Tuning a nanobody against a cold-shock protein

The target is a cold-shock protein from Ideonella sakaiensis, possibly one domain of it, and the binder is a nanobody.

Target sequence: MTMPSDRLVANELQQGTVARLNPGAGFGYVRDAEGRHSYIFVIGRALKHSQARTLTVGKAVRFRVSGQGRVDELVVA

Starting nanobody: QVQLVESGGGLVQAGGSLRLSCAASGFTSSNYIFYWYRQAPGKEREWVAAIFGGEGIIRYADSVKGRFTISRDNAKNTVYLQMNSLKPEDTAVYYCNVDIPSSGSDLEEYWGQGTQVTVSA

Modelled complex:
């Protein structure tokens, strides 16, 4: 994901929803609030395995995308 | 248009090996997660293995760990499942699957037609 050169919001968690989830494989997608992009997240990297048990498709989350366009933090409400 | 075509299934005796292939076409990005699933008659489809090529991450279901190996050949746009030490409980139709972003944030699920694996005792 290419972001503007202005990285003023790089450390801020943004709103999203879980769009796909395979808990056995440990992968999912989160959709941003504007519905413009979906990003891959990895359970055990972006969030702990214990938090992953509460995830379902459609769940509201907050997340941060790294400069490489990957989710590096995901927080479940 | 995205297509996934599985091949390599067949009849094999317990303890034998097969290599499945999933040939992908119709998409131009390399940063997707490919899955192998299987479904035995009368059972729910279950996840078997996954590969995320962009991060080099590979995962297996516990029932196949140490016996199955997933791999990807980027030049051929093909994902493989090497199945060794096959057991009768591995009998199933095997499917490959990928989720691809289409327009906006929508994700399109693509599945192959499946390839039958039958392991005789």
């Amino acid at each position: 994901m290419t972001m503007p050169s202005d990285r003023l919001v790089a450390n801020e968690l943004q709103q999203g929803t879980v769009a796909r989830l395979n808990p056995g494989a440990g992968f999912g997608y989160v959709r941003d609030a504007e519905g413009r992009h979906s990003y891959i997240f990895v359970i055990g990297r972006a969030l702990k395995h214990s938090q992953a048990r509460t995830l379902t498709v459609g769940k509201a989350v907050r997340f941060r995308v790294s400069g490489q366009g990957r989710v590096d933090e995901l927080v479940v409400a | 248009q995205v297509q996934l075509v599985e091949s390599g299934g067949g009849l094999v005796q317990a303890g034998g090996s097969l290599r499945l292939s999933c040939a992908a076409s119709g998409f131009t990005s390399s940063n997707y997660i490919f899955y192998w699933y299987r479904q035995a008659p009368g059972k729910e489809r279950e996840w078997v293995a996954a590969i995320f090529g962009g991060e080099g991450i590979i995962r297996y279901a516990d029932s196949v760990k140490g016996r199955f190996t997933i791999s990807r050949d980027n030049a051929k746009n093909t994902v493989y499942l090497q199945m060794n030490s096959l057991k009768p409980e591995d009998t199933a139709v095997y499917y490959c699957n990928v989720d691809i972003p289409s327009s906006g944030s929508d994700l399109e699920e693509y599945w192959g037609q499946g390839t039958q694996v039958t392991v005789s005792a």

All structures, and all verdicts on whether a mutation helps or hurts binding, are computed rather than measured. Numbering runs sequentially along each chain, without an antibody scheme.

The starting nanobody surrounds target F27 with I33 from its CDR1 loop and A50, F52, I57 and R59 from CDR2. Its framework residues Y37 and W47 meet target N22, G24 and A25. CDR3 pairs D99 and E109 with target R20 and extends to the loop around target G35. Each round mutates the best design so far, called the parent sequence.

Round 1. I33F/G54N/R59K changes I33, which rests on target F27 and I40, G54, which grazes target R70, and R59, which lies against target A25 and F27. The variant is predicted to lose much of its affinity. No reliable pose emerges, so the cause is unclear, though phenylalanine may crowd the space beside target F27.

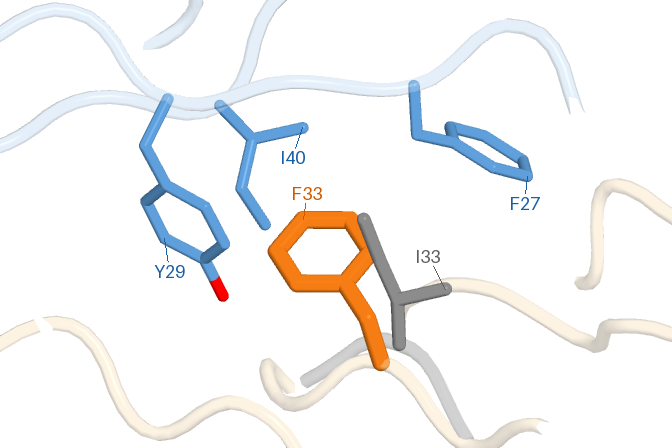
I33F overlaid on the parent's pose near target F27, Y29 and I40, with the old side chain gray, the new one orange and target residues blue. Each close-up shows one of several predicted models, with close polar atoms joined by dashes; the text goes by what most predictions agree on, which may be fewer bonds.

Round 2. I57E/D99V/E109W replaces I57, which touches target F27, V42 and R45, and both acids that form salt bridges with target R20. Bottom line: far poorer predicted binding. The binder cannot be placed with confidence. Removing the arginine's partners and putting a charge on a hydrophobic patch are both plausible costs.

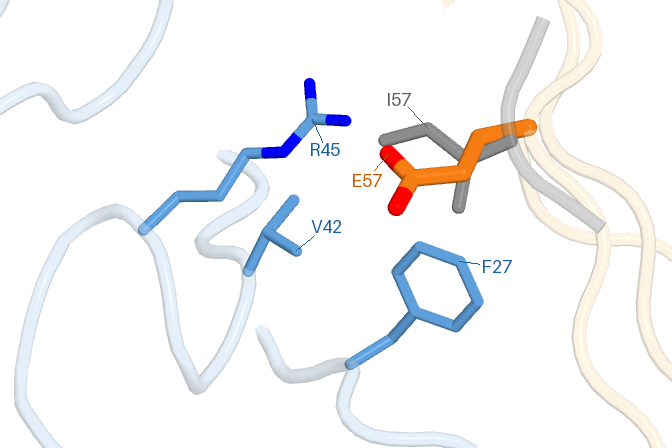
I57E overlaid on the parent's pose near target F27, V42 and R45.

Round 3. S105A removes a CDR3 hydroxyl. The serine sits against target R31, G35 and H37 and hydrogen bonds to R31, G35 and S38. S105A on the target: a probable improvement, by prediction, and it joins the parent sequence. Alanine gives up the side-chain hydrogen bonds but keeps the packing and backbone bonds, suggesting that a close fit matters more here than polarity.

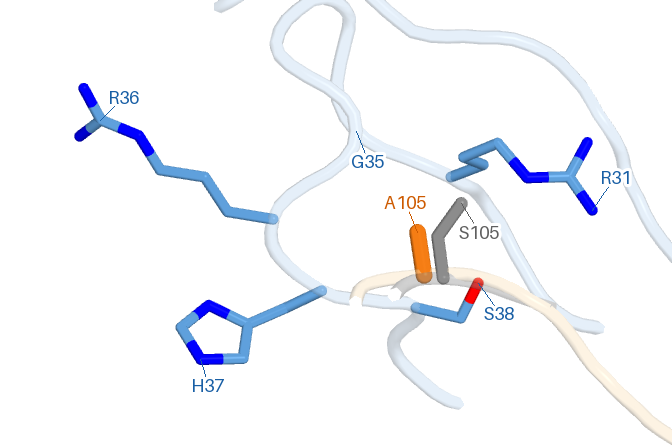
S105A beside target R31, G35, H37 and S38.

Round 4. E55Y/G104T/A105Y alters CDR2's salt bridge to target R70, a CDR3 glycine skimming target G35 to H37, and the new alanine. The variant loses modelled affinity sharply. Y55 reaches target V42, R70 and V71, but Y105 only brushes target G35 and loses its backbone bonds. The ring probably pushes CDR3 out of position.

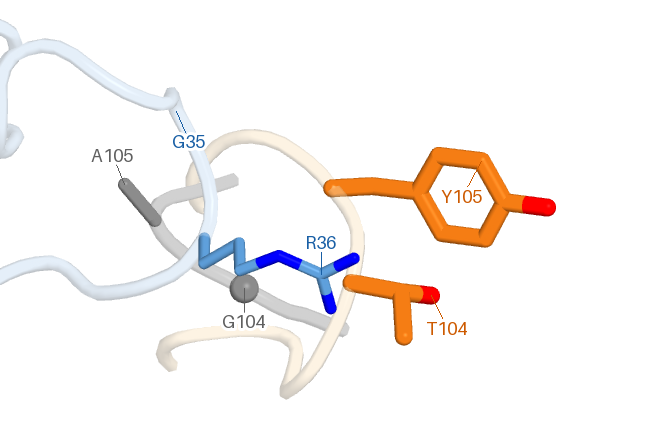
A105Y and G104T near target G35 and R36, with the old binder overlaid on the new pose.

Round 5. A50K/G104R/A105R puts long, positive side chains at A50, which touches target F27, and at the two small CDR3 residues by target G35. Bottom line: much weaker computed binding, with no dependable pose. Crowding is a likely cause, as is repulsion from target R31 and R36.

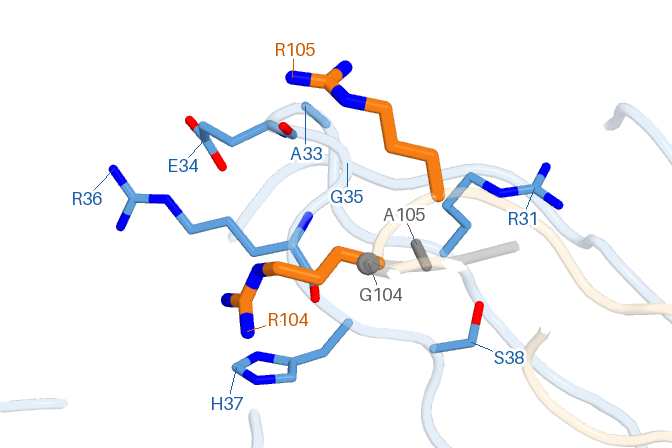
A105R and G104R overlaid on the parent's pose near target R31, G35, R36 and H37.

Round 6. Y32A trims a CDR1 tyrosine that only grazes target Y29. On the target, the prediction is a large impairment. Farther along the binder, A105 loses its backbone bonds to target G35 and S38 and its contact with H37. The tyrosine may therefore brace CDR3, a role its own target contacts would never reveal.

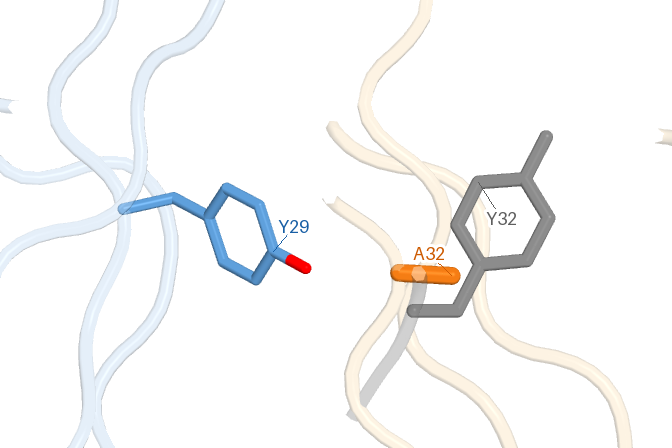
Y32A beside target Y29.

Round 7. Y35L/G54A/I57Y changes CDR1's Y35, against target N22 and A25, along with G54 near target R70 and I57 on target F27, V42 and R45. The variant is expected to lose affinity. L35 moves onto target F27, while binder positions 50, 57 and 59 all lose contact with it. That disrupted cluster may explain the decline.

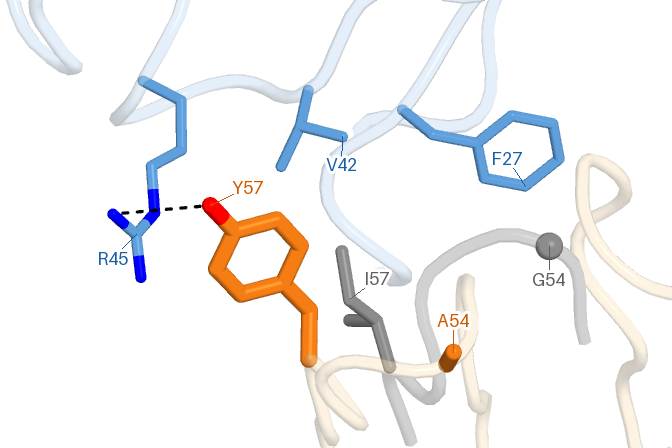
I57Y and G54A with target F27, V42 and R45.

Round 8. G54P/E55F/D99T replaces the glycine near target R70 and the acids paired with target R70 and R20. Bottom line: poorer predicted binding. F55 still leans on R70 and T99 meets target Y29, but both salt bridges are gone. Neutral contacts apparently fail to make up for them.

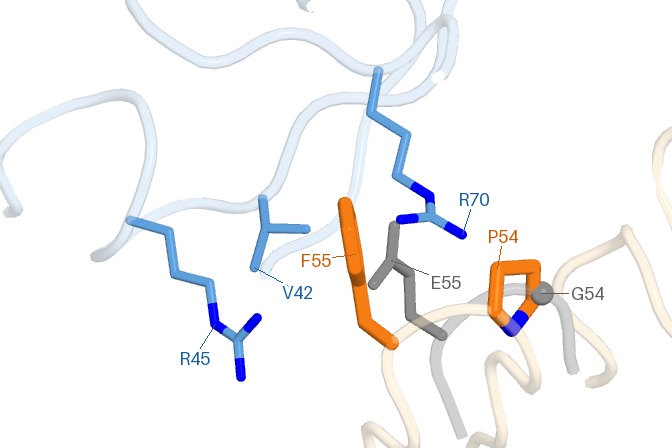
E55F and G54P near target V42, R45 and R70.

Round 9. Y35W/I57G/D106P enlarges the ring against target N22 and A25, removes a side chain from target F27, V42 and R45, and puts proline where CDR3 brushes target R31. The modelled effect on the target is severe impairment. Without a trustworthy pose, crowding, lost packing and a stiffened loop remain guesses.

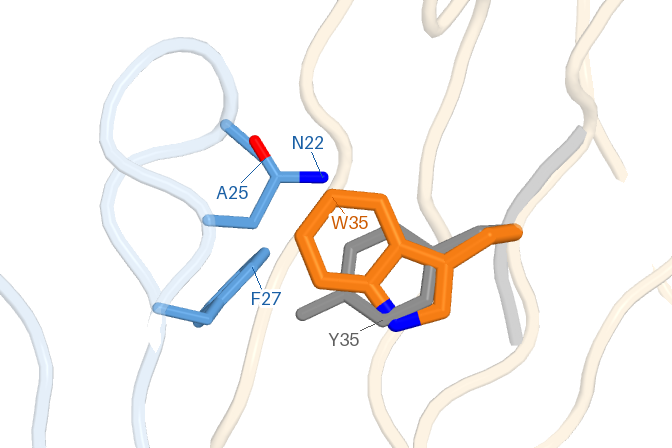
Y35W overlaid on the parent's pose near target N22, A25 and F27.

Round 10. I33M/Y35L/I57K swaps both isoleucines on target F27 and the tyrosine on target N22 and A25. The variant suffers a large predicted loss of affinity. M33 lets go of target I40, binder A50 and R59 leave F27, and K57 sits close to target R45. Like-charge repulsion probably compounds the looser packing.

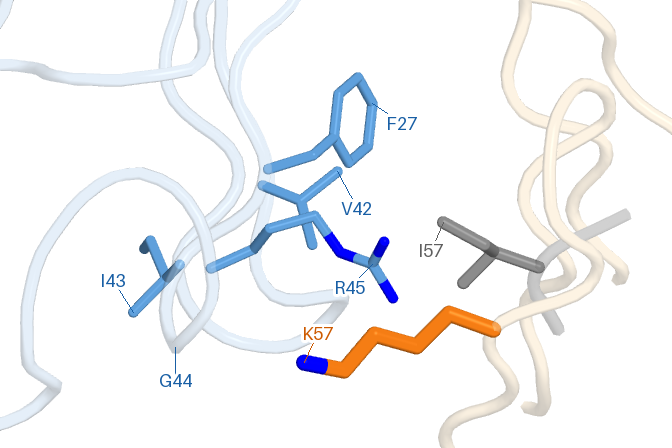
I57K near target F27, V42 and R45.

Round 11. F52I/E55D/A105G shrinks three residues: F52 on target F27 and I40, E55 paired with target R70, and A105 against target R31, G35 and H37. Bottom line: improved predicted binding, and all three enter the parent sequence. I52 keeps the packing and D55 the salt bridge, while G105 touches only lightly. Binder I33 gains packing and a backbone bond with target Y29, and D106 pairs with target R31. Smaller side chains may let their neighbors settle in, though no single mutation can be credited.

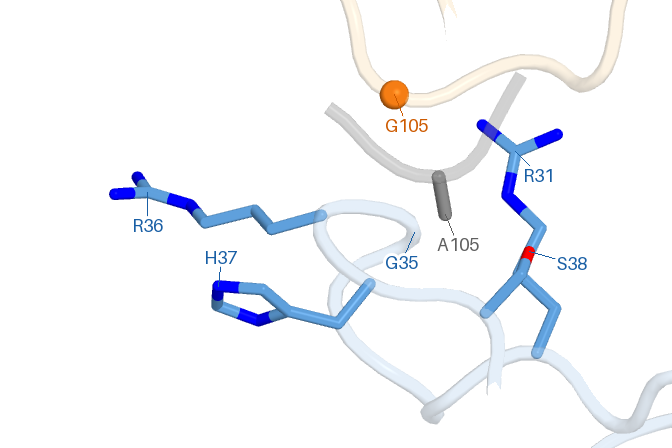
A105G beside target R31, G35, R36 and S38.

Round 12. N31H/I57V/G105L changes CDR1's N31, hydrogen bonded to target R70, I57 on target F27 and R45, and the new glycine by target G35. On the target, a major impairment is expected. H31 loses the R70 bond, V57 keeps its partners, and L105 makes a backbone bond to target R31. The lost bond or the added bulk at 105 could be responsible.

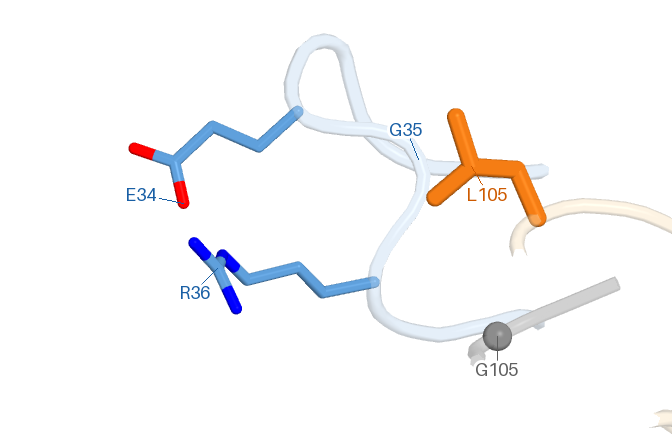
G105L near target E34, G35 and R36.

Round 13. Y32H/Y35F/D99Y affects Y32, lightly touching target Y29 and I40, Y35 on target N22, and D99, paired with target R20. The variant loses computed affinity. F35 adds contact with target F27, and Y99 lies on target R20 and Y29. The missing salt bridge may outweigh this extra packing.

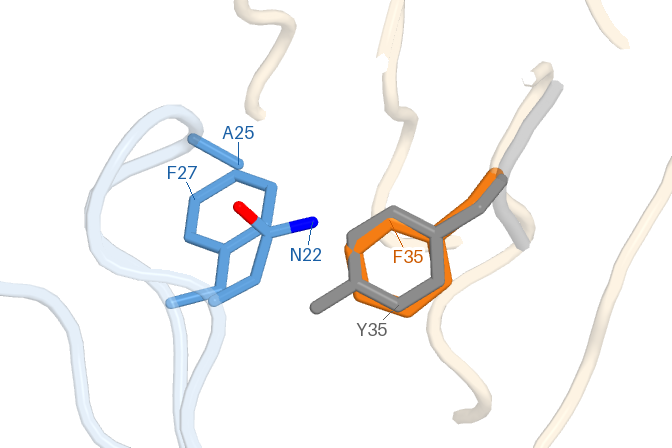
Y35F beside target N22, A25 and F27.

Round 14. I52R/I57P/G104L replaces CDR2's two isoleucines on target F27 and a glycine grazing target R31 and G35. Bottom line: far poorer modelled binding. R52 and P57 still touch F27, but R52 brings positive charge close to target R70, and binder I33 loses its backbone bond to target Y29. Repulsion plausibly contributes.

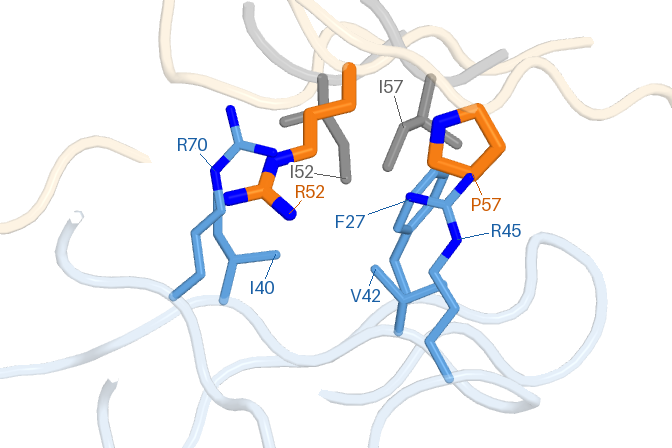
I52R and I57P with target F27, I40, R45 and R70.

Round 15. D99E lengthens the acid paired with target R20 by one carbon. D99E on the target: probable impairment, according to the model. E99 still touches R20 but no longer forms the salt bridge, and new contacts with target Y29 and A19 do not compensate. The charge apparently needs to sit at aspartate's reach.

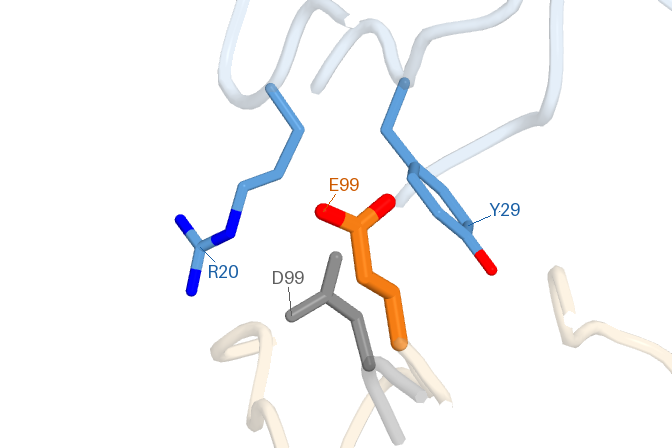
D99E beside target R20 and Y29.

Round 16. N31L/Y32A/I52L changes the asparagine bonded to target R70, the tyrosine skimming target Y29 and I40, and the isoleucine on target F27 and I40. The variant is predicted to lose affinity heavily. L52 keeps its packing and adds R70, but L31 loses the hydrogen bond and binder I33 loses its bond to Y29. Y32A, damaging alone in round 6, is the leading suspect.

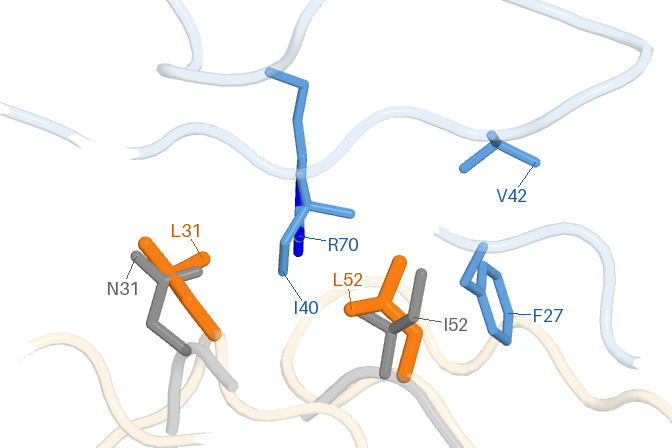
I52L and N31L with target F27, I40, V42 and R70.

Round 17. Y32A/I52L/I58T repeats two of those mutations and changes CDR2's I58, which has no lasting target contact. Bottom line: much poorer expected binding. L52 again touches target F27, I40 and R70, and new hydrogen bonds appear elsewhere. The contacts do not explain the drop, but lost support from binder Y32 would.

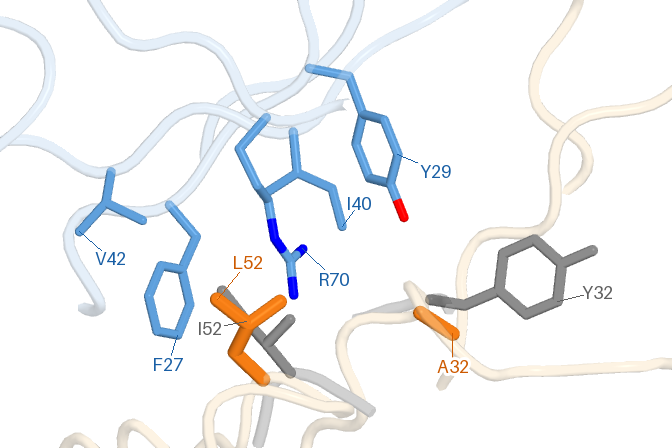
I52L and Y32A with target F27, Y29, I40 and R70.

Round 18. G54A/R59D/G104P replaces glycines near target R70 and G35 and reverses the charge of R59, which lies on target A25 and F27. The computed effect on the target is a steep impairment, with no convincing pose. Aspartate may be too short to replace arginine's packing, and the loops may need glycine's flexibility.

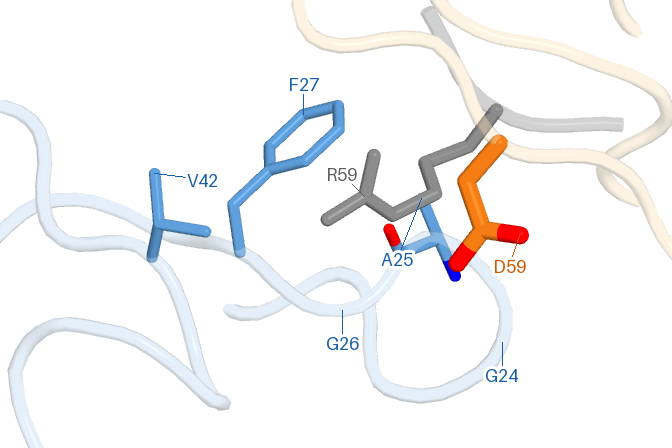
R59D overlaid on the parent's pose near target G24, A25 and F27.

Round 19. F34M/D106W/L107V changes CDR1's F34, which has no steady target contact, D106, paired with target R31, and L107, on target R20, Y29 and S38. The variant gains predicted affinity and becomes the parent sequence. W106 lies against R31, V107 keeps the backbone bond to R20, and M34 stays off the interface. Binder N31 trades target R70 for Y29 and S38, and P101 meets Y29. An aromatic ring suits arginine's flat, charged end, which may help, but the three effects cannot be separated.

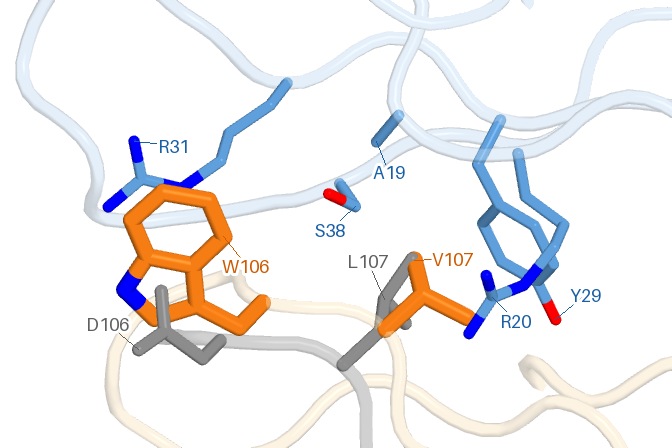
L107V and D106W with target R20, Y29, R31 and S38.

The best design overall is F34M/F52I/E55D/S105G/D106W/L107V. It has a confidently modelled interface and is predicted to bind far better than the start.

Final sequence: QVQLVESGGGLVQAGGSLRLSCAASGFTSSNYIMYWYRQAPGKEREWVAAIIGGDGIIRYADSVKGRFTISRDNAKNTVYLQMNSLKPEDTAVYYCNVDIPSSGGWVEEYWGQGTQVTVSA

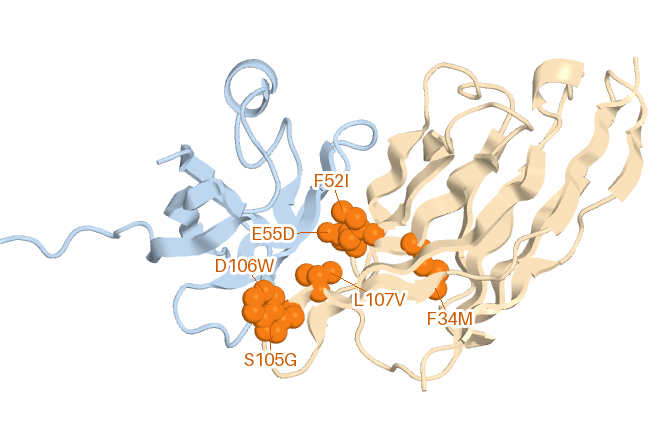
The final complex, with the target pale blue, the binder pale orange and side chains that differ from the start as orange spheres.

The predictions favor a binder that covers target F27 and I40 with moderately sized hydrophobic side chains. Binder I33, A50, I52 and I57 do this, helped by the long arm of R59, while Y35, Y37 and W47 hold the neighboring patch around target N22 and A25. They also favor well-placed acids: binder D55 for target R70, and D99 and E109 for target R20. At position 99, even glutamate does worse.

In CDR3, the favored pattern is glycine at 104 and glycine or alanine at 105, with W106 against target R31 and V107 on target R20 and Y29. Binder Y32 is worth keeping despite its slight contact. The predictions disfavor bulk at 104 and 105, new positive charges beside target R31, R45 or R70, and changes that loosen the cluster around target F27, although these warnings rest on rounds that combine several mutations.